The target was Nickel-responsive regulator 1, with the sequence: MPILSFSVPEQMVEAMDEIQKTRGFSGRSELVRASIRLMFEDTKEKNSLKGPKNAILVVTHNEDNEESVTRLKHRFEEIVRTHIHNKITRNNCVELFLLEGDGPRVAAMTEAFQKDDGMKSVKLLTI

The starting design was a 65-residue minibinder: NNDEEEDEDYKKIIKKLIKRIVELLAMLFGGEPMEVDVEIHGMSPEKLVKILKIIVEVLEEMVAQ

Folding the sequences together gives this model.
């Protein structure tokens, strides 16, 4: 059995401990295994996307993470048709992306935002 | 020109729909819009209006829940 180590932000450690207590995981290893299984299930759903798609990607983040959003948007700019950036009170930003493109490319963009630690929520709505 | 007038009509409709979307997003995530920036690329005004109306409907359903 391999031993792995990672660094995680302090607030993520706090979230792990909260989840571990409230959900009844016996340890961090059990939590990690459950989390990985959920990610595999999510990946299977995204890989079921085929052909040209129109979709709405809604992302929320703290205003300090706008550079990450700009970088990710540019990486996928060929599928972005409309981008609405909304800076709201409480130093929160809401991004709405109207996407038109190949299903796997839409899924890749969604995953790229989901992987970014600076994103508070990421929601993909197919239309 | 009729083409330029028709474009201005679509621009007005699009602006209204985007304003509504911004309001709905603020309702969903709390607060008031402070800064709004909009980019639109590679889509006919007619198609964009149709899609923006769908987005408004989806967001209105989310707010109502």
């Amino acid at each position: 059995m391999p031993i792995l180590s990672f660094s995680v932000p302090e607030q993520m450690v706090e979230a792990m401990d909260e989840i571990q207590k409230t959900r009844g995981f016996s340890g961090r290893s059990e939590l990690v295994r459950a989390s990985i299984r959920l990610m595999f299930e999510d990946t299977k759903e995204k890989n079921s996307l085929k052909g040209p798609k129109n979709a709405i990607l809604v992302v929320t983040h703290n205003e300090d993470n706008e550079e990450s959003v700009t970088r990710l948007k540019h990486r996928f700019e060929e599928i972005v048709r409309t981008h609405i950036h909304n800076k709201i009170t409480r130093n929160n930003c809401v991004e709405l992306f109207l996407l038109e493109g190949d299903g796997p490319r839409v899924a890749a963009m969604t995953e790229a935002f989901q992987k970014d630690d600076g994103m508070k929520s990421v929601k993909l709505l197919t239309i | 020109n009729n083409d330029e007038e028709e474009d201005e009509d679509y621009k007005k409709i699009i602006k209204k729909l985007i304003k509504r979307i911004v309001e709905l997003l603020a309702m969903l995530f709390g607060g008031e819009p402070m800064e709004v920036d909009v980019e639109i690329h590679g889509m006919s005004p007619e198609k964009l209006v149709k899609i923006l109306k769908i987005i408004v409907e989806v967001l209105e359903e989310m707010v109502a829940q």

The site lay on the target's β-sheet. A binder strand ran alongside target R81 to K87, pairing backbone to backbone, while two binder helices covered the sheet's face around target I56, V58, V94, L96 and L98. All structures and binding outcomes here were computed, and none was measured. Each design was built on, and compared with, the best one so far, called the current lead.

## Design 1: D37I and I40W

Both mutations fell in the binder's strand. D37 made a backbone hydrogen bond with target H85, and I40 only grazed target R81 and T82. With both in place, the binder was predicted to bind far worse, and they were dropped. No reliable placement on the target emerged. Tryptophan may have been too bulky beside the paired strands, but its effect could not be separated from that of D37I.

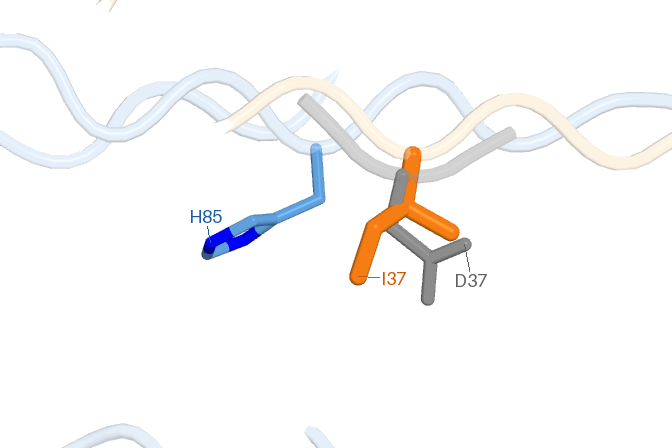
Binder D37I near target H85, with the old side chain in gray, the new one in orange and the target's residues in blue. Only one of the repeated predictions is pictured each time, with dashes for its possible hydrogen bonds; the description keeps to bonds found in a majority of the models.

## Design 2: D37S

The same aspartate, paired with target H85, became a small, neutral serine. D37S was predicted to stabilize the complex and entered the current lead. The backbone bond was unchanged, so the contacts did not explain the gain, though shedding a negative charge may have helped.

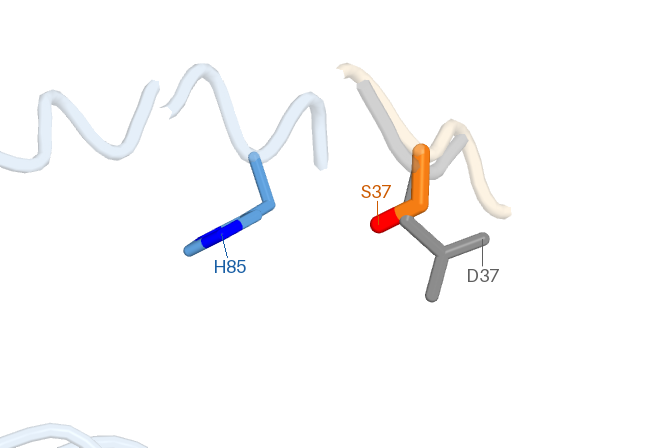
Binder D37S beside target H85.

## Design 3: L48M

L48, in the binder's second helix, lightly brushed target T82 and L98. L48M greatly weakened predicted affinity and was set aside. Methionine made the same faint contacts, leaving the loss unexplained at the interface. Leucine may matter more for the binder's own packing.

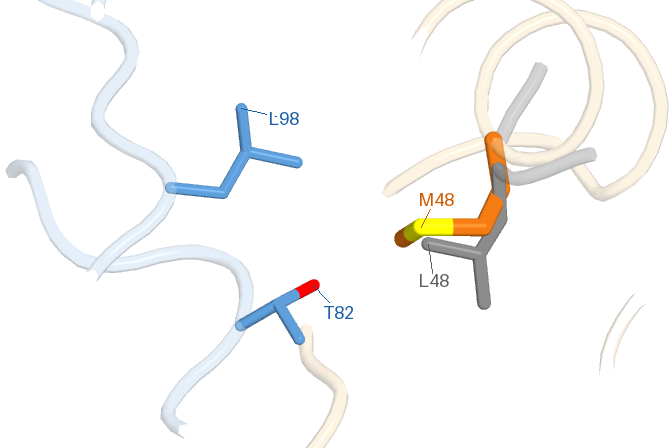
Binder L48M with target T82 and L98.

## Design 4: M34L

M34, early in the binder's strand, paired with the backbone of target K87 and rested against target I88 and T89. The M34L variant was predicted to be strongly affinity-enhancing and became the current lead. Leucine kept all these contacts. Being branched and less flexible, it may have fitted the same spot with less freedom to lose on binding.

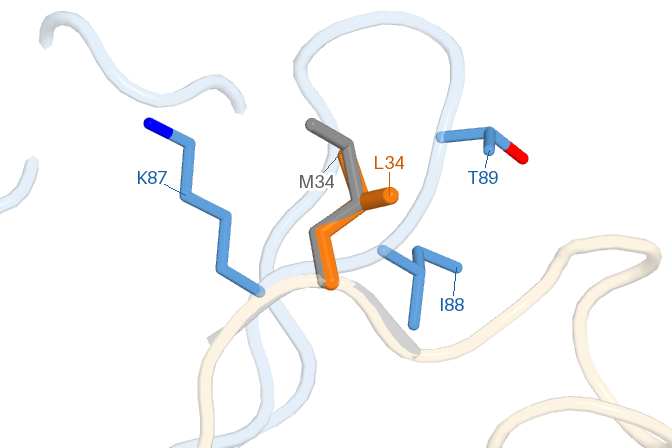
Binder M34L with target K87, I88 and T89.

## Design 5: V38Y and L48A

Strand residue V38 lay against target I84, and helix residue L48 was at the fringe of target T82 and L98. With V38Y and L48A, the binder was expected to bind worse, and the current lead stood. Y38 still met target I84, while A48 had no lasting contact. Binder I55 reached target L98, but binder E32 lost its hydrogen bonds to target T89. This design alone could not show which mutation was responsible.

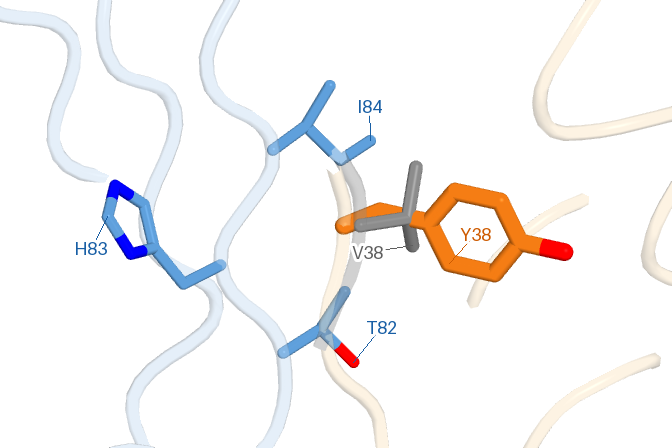
Binder V38Y with target T82, H83 and I84.

## Design 6: M43T

M43, in the loop after the binder's strand, packed against target R81 and L98. M43T destabilized the modelled complex and was not kept. Threonine only skimmed target R81, and binder M62 lost touch with target K123. The short, polar side chain probably could not replace methionine's long hydrophobic reach.

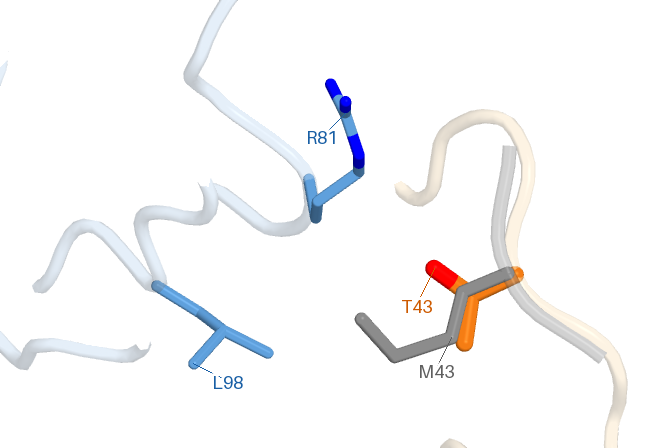
Binder M43T with target R81 and L98.

## Design 7: A26V, G42A and I54V

A26, in the binder's first helix, sat just within reach of target N86 and I88. Loop residue G42 grazed target R81, and I54, in the second helix, leaned on target I127. The three mutations sharply reduced predicted affinity and were discarded. The binder had no dependable docked position. Crowding at 26, a strained loop at 42 or thinner packing at 54 could each have contributed.

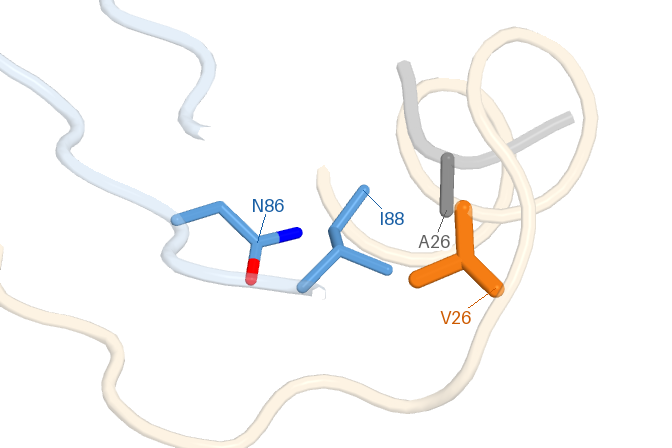
Binder A26V with target N86 and I88.

## Design 8: V38Y

This time the valine against target I84 became tyrosine with no accompanying mutation. The variant was predicted to be affinity-lowering and was not adopted. Y38 kept the contact, but binder I55 came away from target L96, suggesting that the larger ring nudged the second helix. The loss in design 5 therefore did not require L48A.

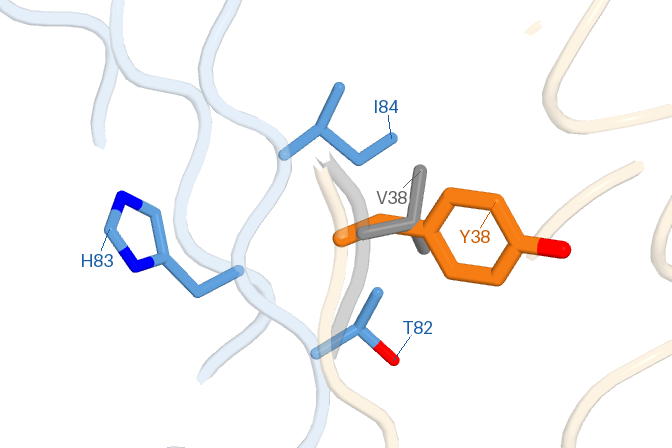
Binder V38Y alongside target T82, H83 and I84.

## Design 9: V38L

The valine facing target I84 was next replaced by leucine. With V38L, the binder was predicted to bind far worse, so valine stayed. The model gave no trustworthy arrangement of the complex. Valine and tyrosine both favor β-strands more than leucine does, which might explain why leucine fared worse than the larger ring.

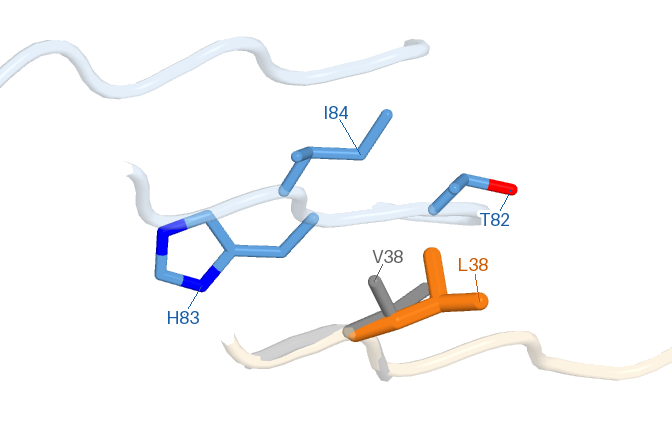
Binder V38L with target T82, H83 and I84.

## Design 10: V38Y and H41R

V38 touched target I84, and H41, at the end of the binder's strand, paired with the backbone of target R81. The two mutations were predicted to stabilize the complex, and both joined the current lead.

R41 kept the backbone bond, packed against target R81 and formed a salt bridge with E77 on a target helix. Y38 stayed on target I84, binder I55 again left target L96, and binder E32 switched its backbone pairing from target T89 to I88. Since V38Y alone had been unfavorable, the gain pointed to H41R, probably because arginine's long, charged side chain could reach the glutamate.

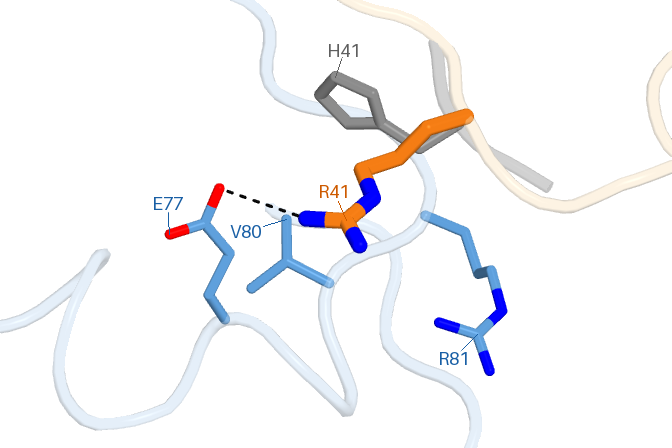
Binder H41R with target E77, V80 and R81.

## Design 11: L25G, L34M and E35R

L25, in the binder's first helix, covered target V94 and L96. L34 and E35 both paired with the backbone of target K87, with L34 packing against target I88 and T89 and E35 against K87 itself. The set greatly weakened predicted affinity and was rejected.

G25 lost the hydrophobic contacts, M34 no longer packed against target T89, and binder F29 slipped off target V58 and T60. R35 gained a salt bridge to target E66 but put a positive charge beside target K87. Glycine in a helix, like charges and the reversal of M34L were all plausible costs, and the new salt bridge did not offset them.

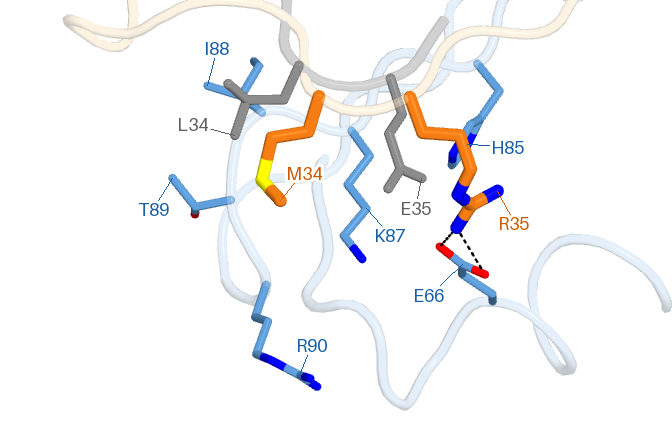
Binder L34M and E35R with target E66, H85, K87, I88, T89 and R90.

## Design 12: E32S

E32, in the loop before the binder's strand, made a backbone hydrogen bond with target I88. The E32S variant was predicted to be affinity-lowering, and glutamate was retained. Serine lost that bond, and binder M62 left target K123, although binder A26 and F29 gained contacts with target I88 and N92, respectively. A side chain can influence backbone pairing, here perhaps by changing the loop's shape.

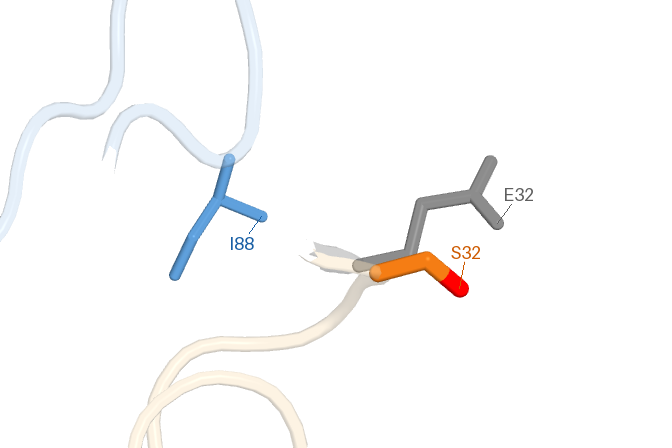
Binder E32S beside target I88.

## Design 13: F29L, I40V and M43R

F29, in the binder's first helix, spanned target V58, T60 and V94. I40 brushed target R81 and T82, and M43 lay against target R81 and L98. With these three mutations, the binder was expected to bind far worse, and none was kept.

L29 touched target T60, I88 and V94 but missed V58, while V40 remained marginal. R43 held no stable contact, possibly repelled by target R81. The blame could not be divided, though losing M43 had already been costly in design 6.

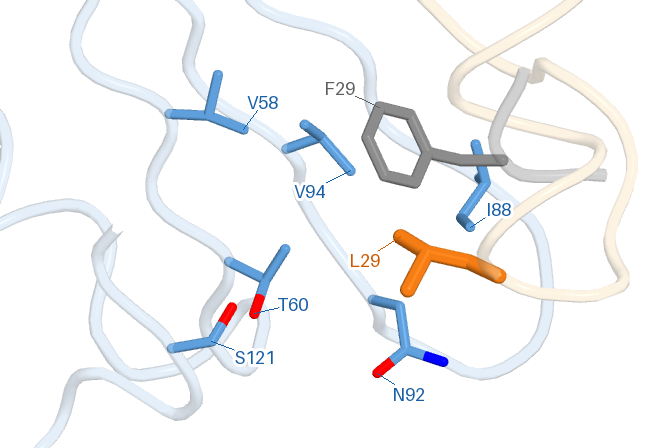
Binder F29L with target V58, T60, I88 and V94.

## Design 14: V22A, F29Y and I51M

In the binder's first helix, V22 hydrogen-bonded through its backbone to target N86, and F29 covered target V58, T60 and V94. In the second, I51 met target L98. The combination stabilized the modelled complex and became the current lead.

A22 and Y29 preserved their predecessors' contacts, and M51 added target N54. Binder A26 settled against target I88 and binder I55 against target L96 and L98, while binder R41 stopped packing on target R81. Both helices may have seated more closely, but no single mutation could be credited.

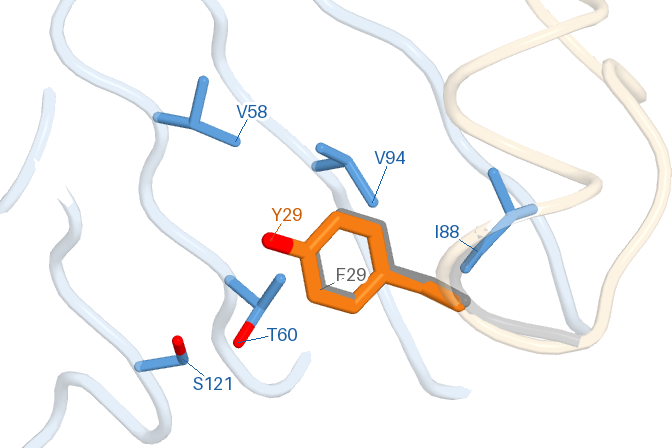
Binder F29Y with target V58, T60, I88 and V94.

## Design 15: I21K

I21, in the binder's first helix, packed against target I84. I21K greatly lowered predicted affinity and was dropped. Lysine touched target I84 and L96 and hydrogen-bonded to target N86. However, binder I18, A22 and L25 lost their contacts with target I84, N86 and L96, respectively. Placing a charge among hydrophobic residues probably cost more than the new bond returned.

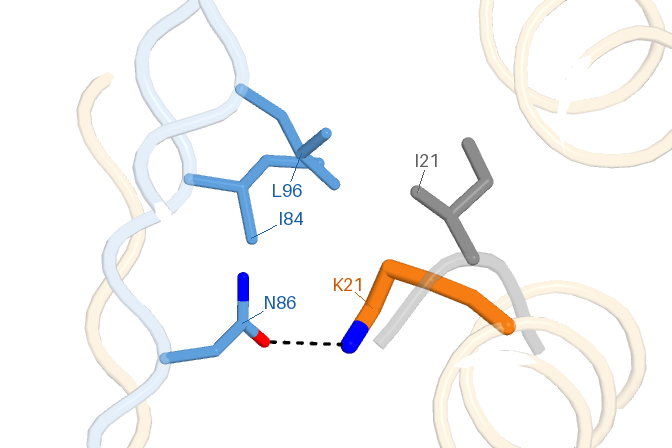
Binder I21K with target I84, N86 and L96.

## Design 16: Y29L and G30L

Binder Y29 lay across target V58, T60 and V94, and the adjacent loop residue G30 just reached target T89. The variant was predicted to be affinity-lowering and was passed over. L29 missed target V58, as in design 13, and L30 found no steady partner. Binder E32 also lost its bond to target I88. Leucine may have been too short at 29, or the turn may have needed glycine.

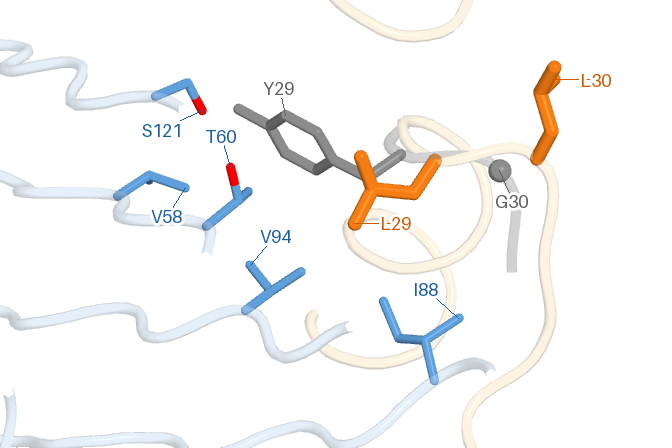
Binder Y29L and G30L with target V58, T60, I88 and V94.

## Design 17: M51Q

M51, in the binder's second helix, touched target N54 and L98. With M51Q, the binder was predicted to bind about the same, and methionine stayed. Glutamine kept the contact with target L98 but not N54, suggesting that the latter mattered little and that this position tolerates a polar side chain of similar length.

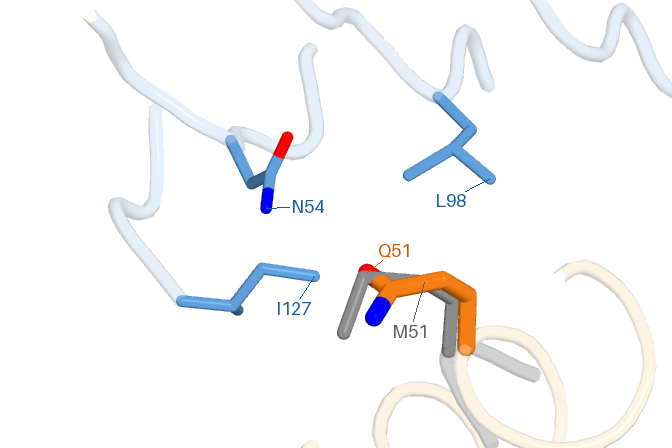
Binder M51Q with target N54, L98 and I127.

## The best design and what the target favors

Design 14 was the best overall, carrying V22A, F29Y, M34L, D37S, V38Y, H41R and I51M. Its modelled interface was confident, and it was predicted to bind far better than the start.

Its sequence was: NNDEEEDEDYKKIIKKLIKRIAELLAMLYGGEPLEVSYEIRGMSPEKLVKMLKIIVEVLEEMVAQ

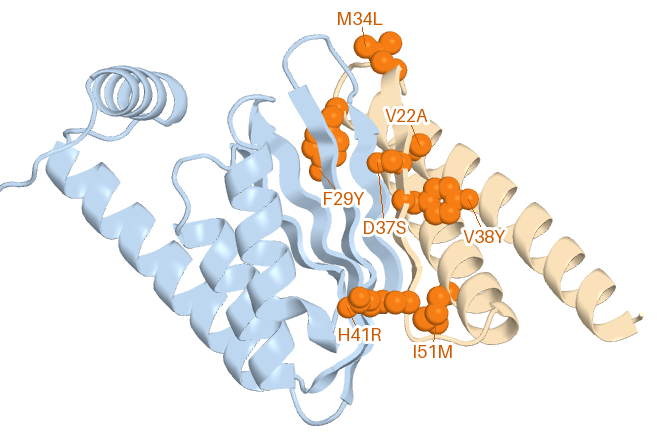
The final complex, with the target in pale blue, the binder in pale orange and side chains that differ from the start as orange spheres.

The predictions favored a binder strand paired along target R81 to I88, with leucine at binder position 34, serine at 37 and arginine at 41 to reach target E77. Binder E39 and K47 supplied further salt bridges to target K73 and E100, though neither was varied. At binder position 38, valine did better than tyrosine or leucine as single changes, so Y38 was probably a passenger.

Over the sheet, the predictions favored hydrophobic cover: binder I21 on target I84, L25 on target V94 and L96, and M43 on target R81 and L98. An aromatic ring at binder position 29 reached target V58 where leucine did not, although those comparisons included other mutations. Binder position 51 was more forgiving.

The predictions argued against a charge at binder position 21, a short polar residue at 43, and replacing binder E32 with serine. Even the conservative V38L and L48M brought large predicted losses, and a new hydrogen bond or salt bridge did not rescue designs that disturbed the hydrophobic packing.